# Side-chain replacements in a minibinder for Rcp1

The target is the bacterial response regulator Rcp1.

Target sequence: MSTGMIPHAPHILLVEDNPADMRLTLEALKEGNVRCNLHWVKDGVEALDYLYRRNGFEHSVRPDLILLDLNLPRLDGREVLADIKAHLQLRRIPTVILSTSKEEEDILRCYDLHANCYITKDPLNFESFLEVIRAIDRFWLSLVTLPRRAGEQ

Starting binder: GEEEMEYFQELIEAVIEYLREAAEEVKEIKENSDDSEEFLEALNKLNLMYEIAQAAIMEQAEDLDDEDQEEIYNEFLSQYREVLENI

A model of the two together, with the target as the first chain:
Amino acid sequence: MSTGMIPHAPHILLVEDNPADMRLTLEALKEGNVRCNLHWVKDGVEALDYLYRRNGFEHSVRPDLILLDLNLPRLDGREVLADIKAHLQLRRIPTVILSTSKEEEDILRCYDLHANCYITKDPLNFESFLEVIRAIDRFWLSLVTLPRRAGEQ
Amino acid sequence: GEEEMEYFQELIEAVIEYLREAAEEVKEIKENSDDSEEFLEALNKLNLMYEIAQAAIMEQAEDLDDEDQEEIYNEFLSQYREVLENI
């Protein structure tokens, strides 16, 4: 009797207010031949509504990965991140933070208590984004080879 | 129960050993490169490996009560922070 994880196309929640950046993300996924279910929300209020399944998002699918731009209108993306990481069930979702520069990334990392991953939003930065997605696939395959409680009495 | 928590401790230790090995590559880059961009990219990949592993571990634990889930989450995070401190 063995149980393994069955690979599924991941559900990715993109929190991004800029439609051009959203389209660049979508094109990068296509260029990398990444099969995923991309869900887009335009600000932090919608992100929390999606994650808490409220205010029109009552049937949202729990994401396998969150791509979070911290520079959001209305609700600060840092507040969204803090809310996610304070919630027992939501903090389990891998969250990649989208920054505007490596300098901004360094500053954000100094305040990071949860070992988050950062990607710089650069018009030519889709290779870094693809490496993140490919690392997910590679690392997930590595986890499949770790010890499991299969076959015990 | 106690048997389940022993299983998760063993799982955490195995995953941490894997992450520790990956962290040695990050440490090499830190020590051999003046390029902060290369180091930060390596660190980001390691942190992503941690986040994915954490999600997988917690998926196995999701049938446990909240106190056990909290203990597993915090134990894995604590051990990973030690890995980062050695970089």

Every structure and binding outcome here is computed, not measured.

## N44D and A53L

Binder N44 hydrogen-bonds to target E105, R109 and the Y118 backbone, while A53 rests against target F139 and L143. The predicted interface after both replacements is far less stable, and no reliable bound structure emerges. Aspartate may clash electrostatically with target E105, or leucine may be too bulky.

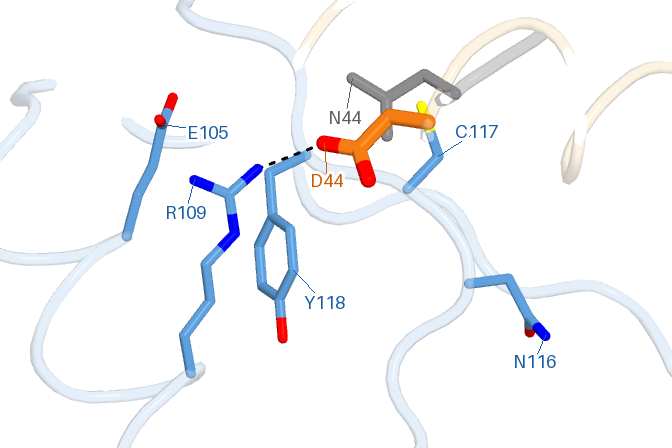
N44D near target E105, R109 and Y118, with the old side chain gray, the new one orange and target residues blue. Each close-up shows one of several predicted models, with close polar atoms joined by dashes; a bond that most other predictions lack is treated as absent in the text.

## Y7F and L40R

Binder Y7 lies against target R148 and R149, and L40 only grazes target E105, D106 and R109. This pair improves predicted binding and becomes the parent sequence, the best design so far. F7 also reaches target P147, and R40 forms a salt bridge with target D106. Matching that acidic patch plausibly helps, though neither replacement is tested alone.

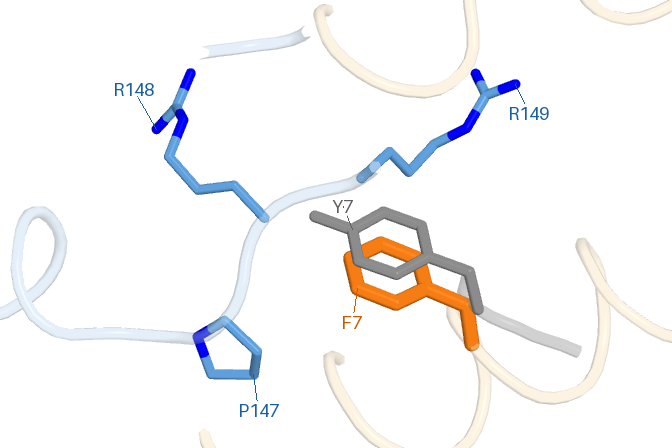
Y7F beside target P147, R148 and R149.

## D63F and R81Y

Binder D63 pairs with target R149, and R81 hydrogen-bonds to the target L113 backbone. Relative to the parent sequence, computed binding deteriorates sharply. Y81 keeps the backbone bond, but F63 merely leans on R149, and binder F7 and F8 lose nearby contacts. The missing salt bridge may be part of the cost.

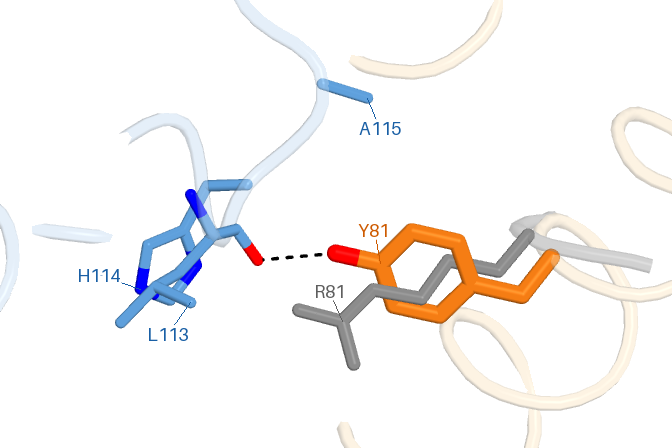
R81Y beside target L113, H114 and A115.

## K45Y, L48V and E51Y

Binder K45 skims target E131 and V132, L48 nestles against target C117, V132 and I136, and E51 hydrogen-bonds to the target backbone at T95 and C117. This mutant is predicted to bind much more weakly than the parent sequence. It has no trustworthy pose, but valine may underfill its site and tyrosine may not fit at 51.

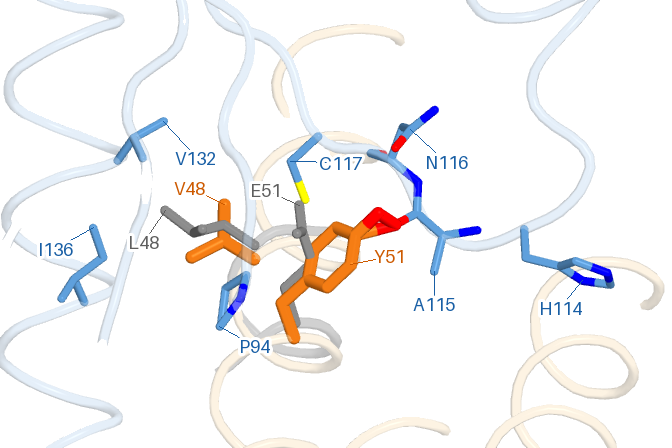
E51Y and L48V among target P94, C117, V132 and I136.

## F7D and E37L

Binder F7 covers target P147 through R149, and E37 forms a salt bridge with target K102. The binder bearing these replacements is expected to engage the target less tightly than the parent sequence. D7 finds no lasting partner and L37 hardly reaches K102, so the loss of either ring or charge could explain it.

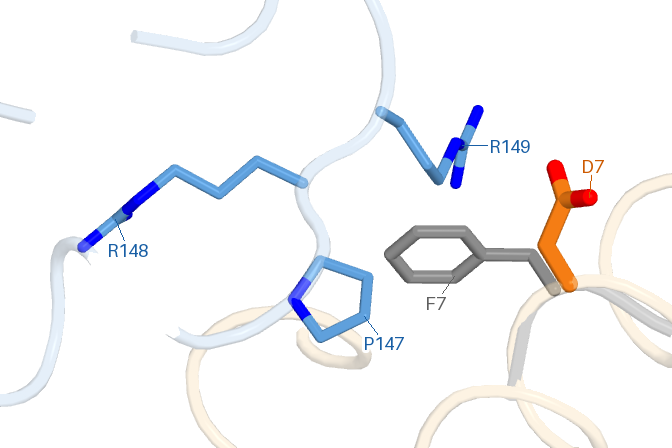
F7D beside target P147, R148 and R149.

## L48M, E62D and L77S

Binder L48 sits against target C117, V132 and I136, E62 pairs with target R92, and L77 touches target H114. The modelled interface is less stable afterwards. M48 and D62 keep their partners, but S77 loses H114 and binder N44 loses its bond to target E105. Serine may be too small, although the other replacements could contribute.

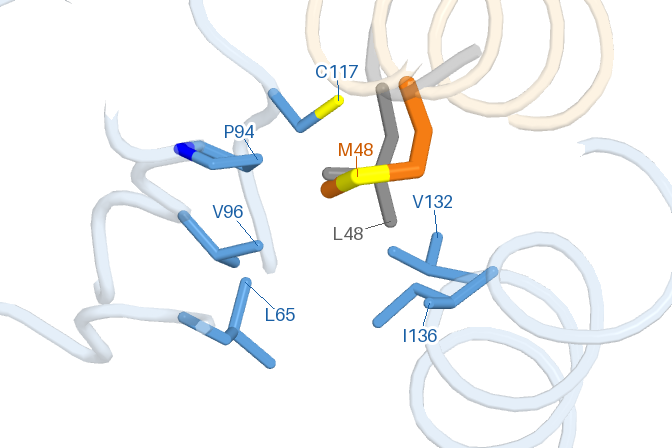
L48M among target C117, V132 and I136.

## E51R

Binder E51 lies against target P94 and hydrogen-bonds to the target backbone at T95 and C117. Arginine here makes predicted binding far worse, leaving no dependable model of the complex. Its long, positive side chain cannot accept hydrogen bonds and probably suits a site near target K85, R91 and R92 poorly.

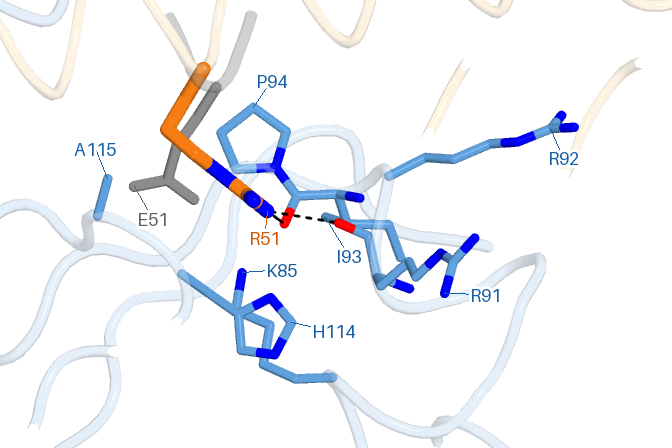
E51R near target K85, R91, R92 and P94.

## L43Y, I52M and Y80L

Binder L43 touches target R109, I52 fills a hydrophobic site including target P94, I136, F139 and W140, and Y80 covers target A115. Computed binding falls far below that of the parent sequence. M52 retains most of its neighbors, whereas Y43 and L80 make no persistent contact, which suggests that these flanking positions matter.

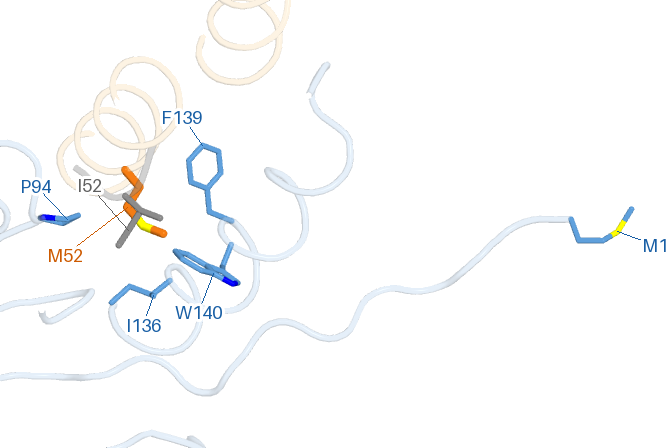
I52M among target P94, I136, F139 and W140.

## E37D and Q69L

Binder E37 pairs with target K102, while Q69 touches target L88 and hydrogen-bonds to target Q89. This mutant appears, in the model, to bind more strongly than the parent sequence, and replaces it. D37 preserves the salt bridge, and L69 keeps L88 but gives up the hydrogen bond. Leucine may suit that greasy neighbor better, though the contacts show no clear gain.

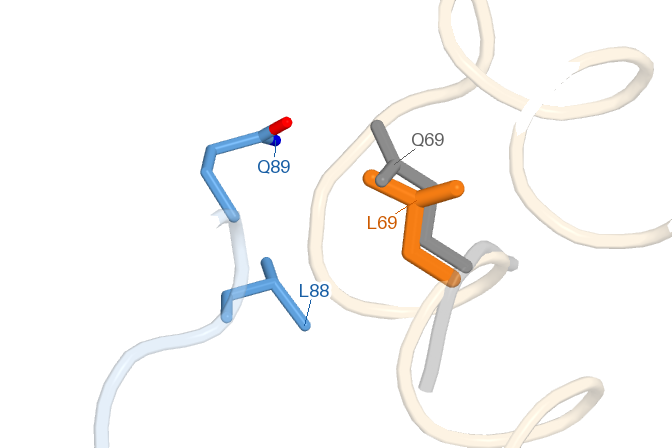
Q69L beside target L88 and Q89.

## L43W and N44M

Binder L43 rests on target R109, and N44 hydrogen-bonds to target E105, R109 and Y118. The binder with both replacements is predicted to hold the target far less tightly than the parent sequence. W43 has no stable partner, and M44 lies against target C117, I119 and V132 instead. These nonpolar contacts may be a poor substitute for asparagine's hydrogen bonds.

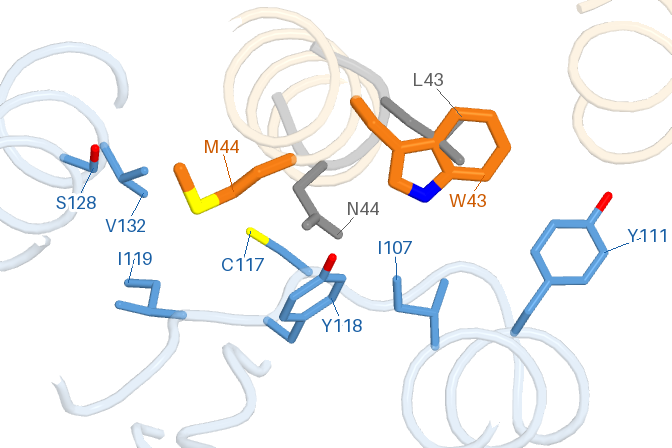
N44M and L43W near target C117, Y118, I119 and V132.

## I52F

Binder I52 contacts target I136, F139, W140 and L143. With phenylalanine, the computed interface is more stable, and this becomes the parent sequence. F52 keeps those neighbors and adds target P94, although some peripheral contacts disappear. The larger ring probably fills this hydrophobic, partly aromatic site more completely.

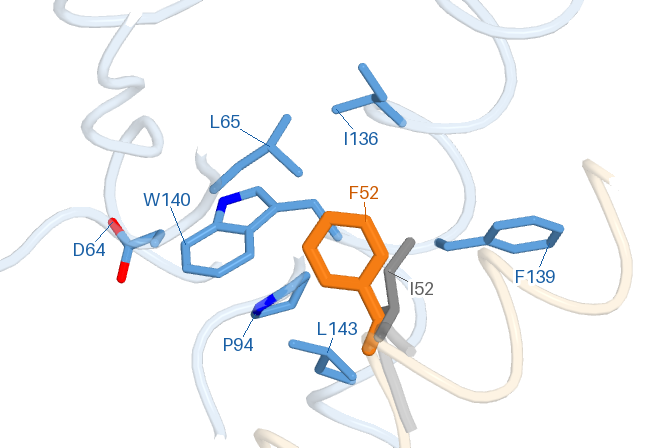
I52F among target P94, I136, F139, W140 and L143.

## F8E and E51Q

Binder F8 leans on target R149, and E51 hydrogen-bonds to the target backbone at T95 and C117. This pair leaves predicted binding about the same, so the parent sequence stays. E8 forms a salt bridge with R149, while Q51 bonds to target T95 and N116. Position 51 seems to manage without a negative charge.

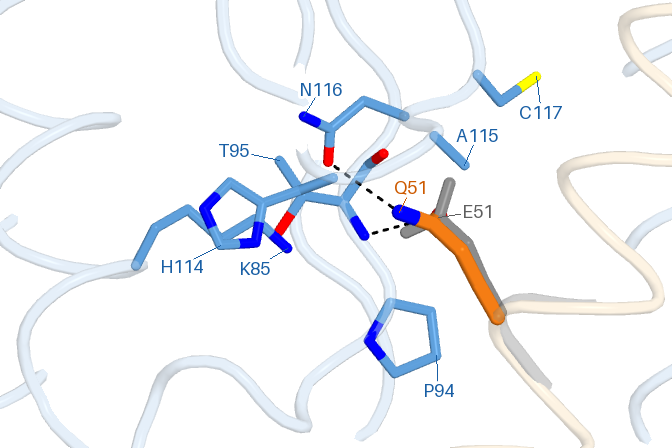
E51Q near target P94, T95, N116 and C117.

## E59D

Binder E59 makes only glancing contact with target R92. After shortening it, computed binding persists essentially unchanged, and the replacement is not kept. D59 is just as marginal, so this position probably contributes little.

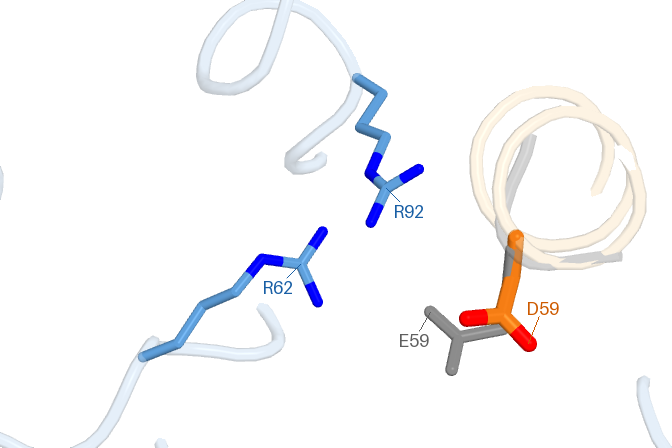
E59D near target R62 and R92.

## N47D and L48Q

Binder N47 hydrogen-bonds to the target N116 backbone, and L48 contacts target C117, A135, I136 and F139. The mutant is expected to bind far more weakly than the parent sequence, with no credible docked arrangement. Glutamine would put a polar group in a greasy site, and aspartate cannot donate a hydrogen bond, so either could be responsible.

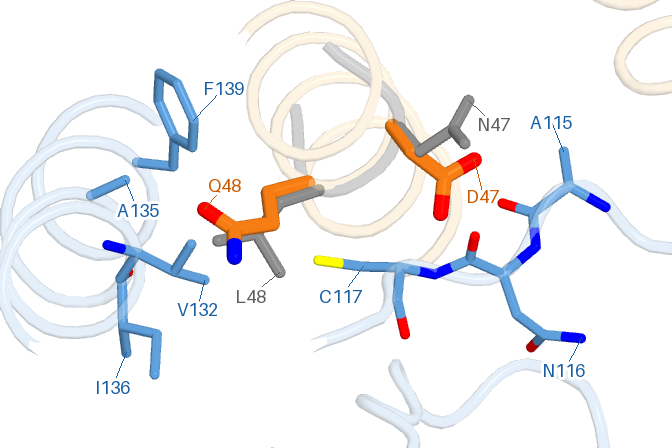
L48Q and N47D laid onto the earlier design's pose, near target N116, C117, I136 and F139.

## M49G, E51Q and R81K

Binder M49 touches target F139, while E51 bonds to the target backbone at T95 and C117, and R81 to that at L113. This binder engages the target more tightly in the prediction and becomes the parent sequence. G49 nearly loses F139, Q51 switches to the target backbone at H114 and A115, and K81 keeps its bond. The contacts don't explain the gain, and E51Q brought none when paired with F8E.

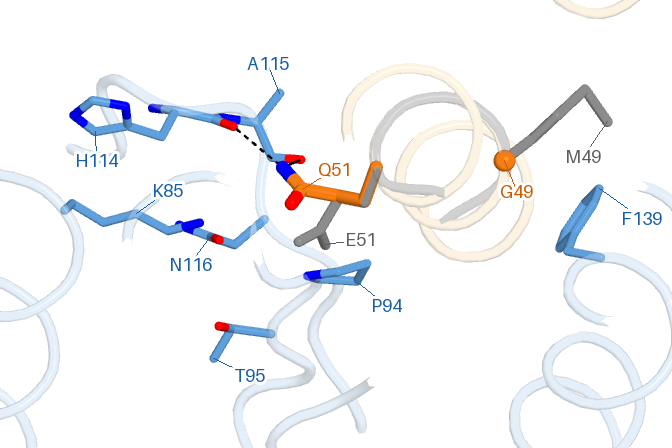
E51Q and M49G near target P94, H114, A115 and F139.

## F8H, E41L and L43R

Binder F8 touches target R149, E41 sits near the like-charged target E131, and L43 lies against target R109. The predicted interface becomes much less stable. H8 scarcely reaches R149, L41 still touches E131, and R43 puts positive charge beside R109. That new repulsion may outweigh any relief at 41.

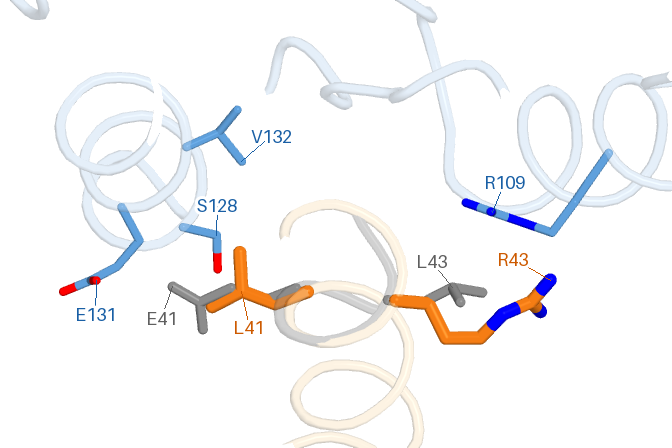
E41L and L43R near target R109 and E131.

## E59D, D66E and Y80H

Binder E59 brushes target R92, D66 touches target L88, and Y80 covers target A115. Together the replacements worsen predicted binding, even though D59 gains salt bridges with target R62 and R92. E66 and H80 keep their partners, but binder Y50 loses A115. Since E59D was neutral earlier, suspicion falls on the other two.

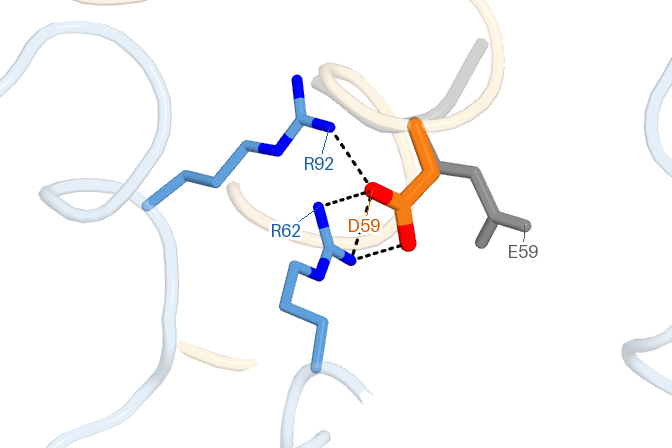
E59D beside target R62 and R92.

## E4D and Y80H

Binder E4 hardly reaches target R149, and Y80 rests on target A115. Relative to the parent sequence, modelled binding deteriorates. D4 gains a salt bridge with R149 and H80 keeps A115, but binder Y50 again loses A115. The recurrence points to Y80H, perhaps because the smaller ring supports this patch less well, though it is never tested alone.

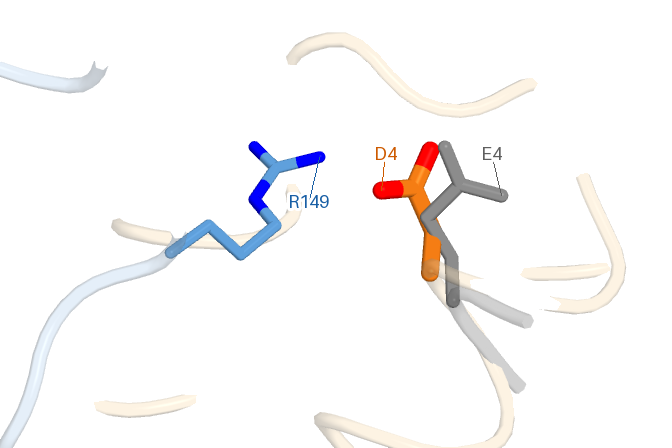
E4D beside target R149.

## K45I and E70A

Binder K45 forms a salt bridge with target E131, and E70 with target R91. The mutant is predicted to bind about as strongly as the parent sequence, which stays. Both bridges go, but I45 contacts target V132, A135 and F139. Either that compensates or the bridges contribute little.

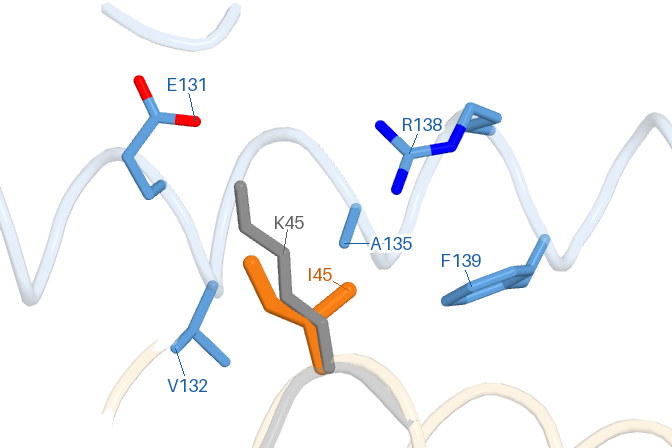
K45I near target E131, V132, A135 and F139.

## What the predictions favor

The best design carries Y7F, E37D, L40R, M49G, E51Q, I52F, Q69L and R81K. It has a confidently modelled interface and is predicted to bind far better than the starting binder.

Final binder: GEEEMEFFQELIEAVIEYLREAAEEVKEIKENSDDSDEFREALNKLNLGYQFAQAAIMEQAEDLDDEDLEEIYNEFLSQYKEVLENI

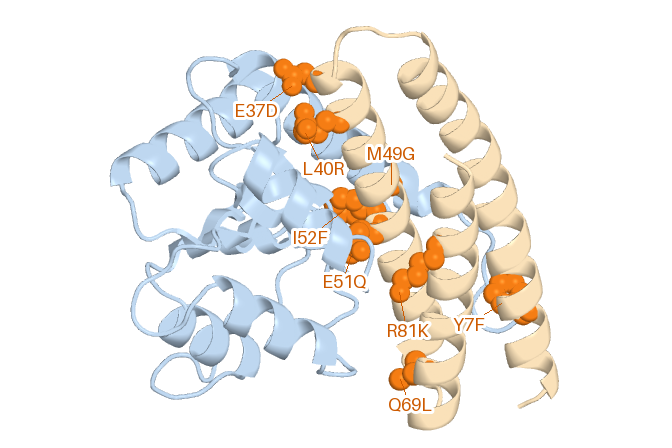
The final complex, with the target pale blue, the binder pale orange and side chains differing from the start as orange spheres.

The binder's second helix carries the core of the interface. The predictions favor leucine at 48 and phenylalanine at 52 against the hydrophobic surface around target I136 and F139, and I52F is the only gain isolated to one replacement. Beside them, they favor asparagine at 44 and 47 and glutamine or glutamate at 51, all hydrogen-bonding to the target backbone.

Around that core, the preferred binder has an acid at 37 for target K102, arginine at 40 for target D106, and acids at 62 and 63 for target R92 and R149. It also keeps F7 against the target's tail, and L43, L69, L77 and Y80 along the flanks, though this evidence comes from combined replacements.

The predictions argue most directly against arginine at 51. More tentatively, avoid tyrosine there, aromatic or positive side chains at 43, smaller or polar ones at 48, replacing N44, and shrinking Y80. Extra salt bridges at the rim are no guarantee of better predicted binding.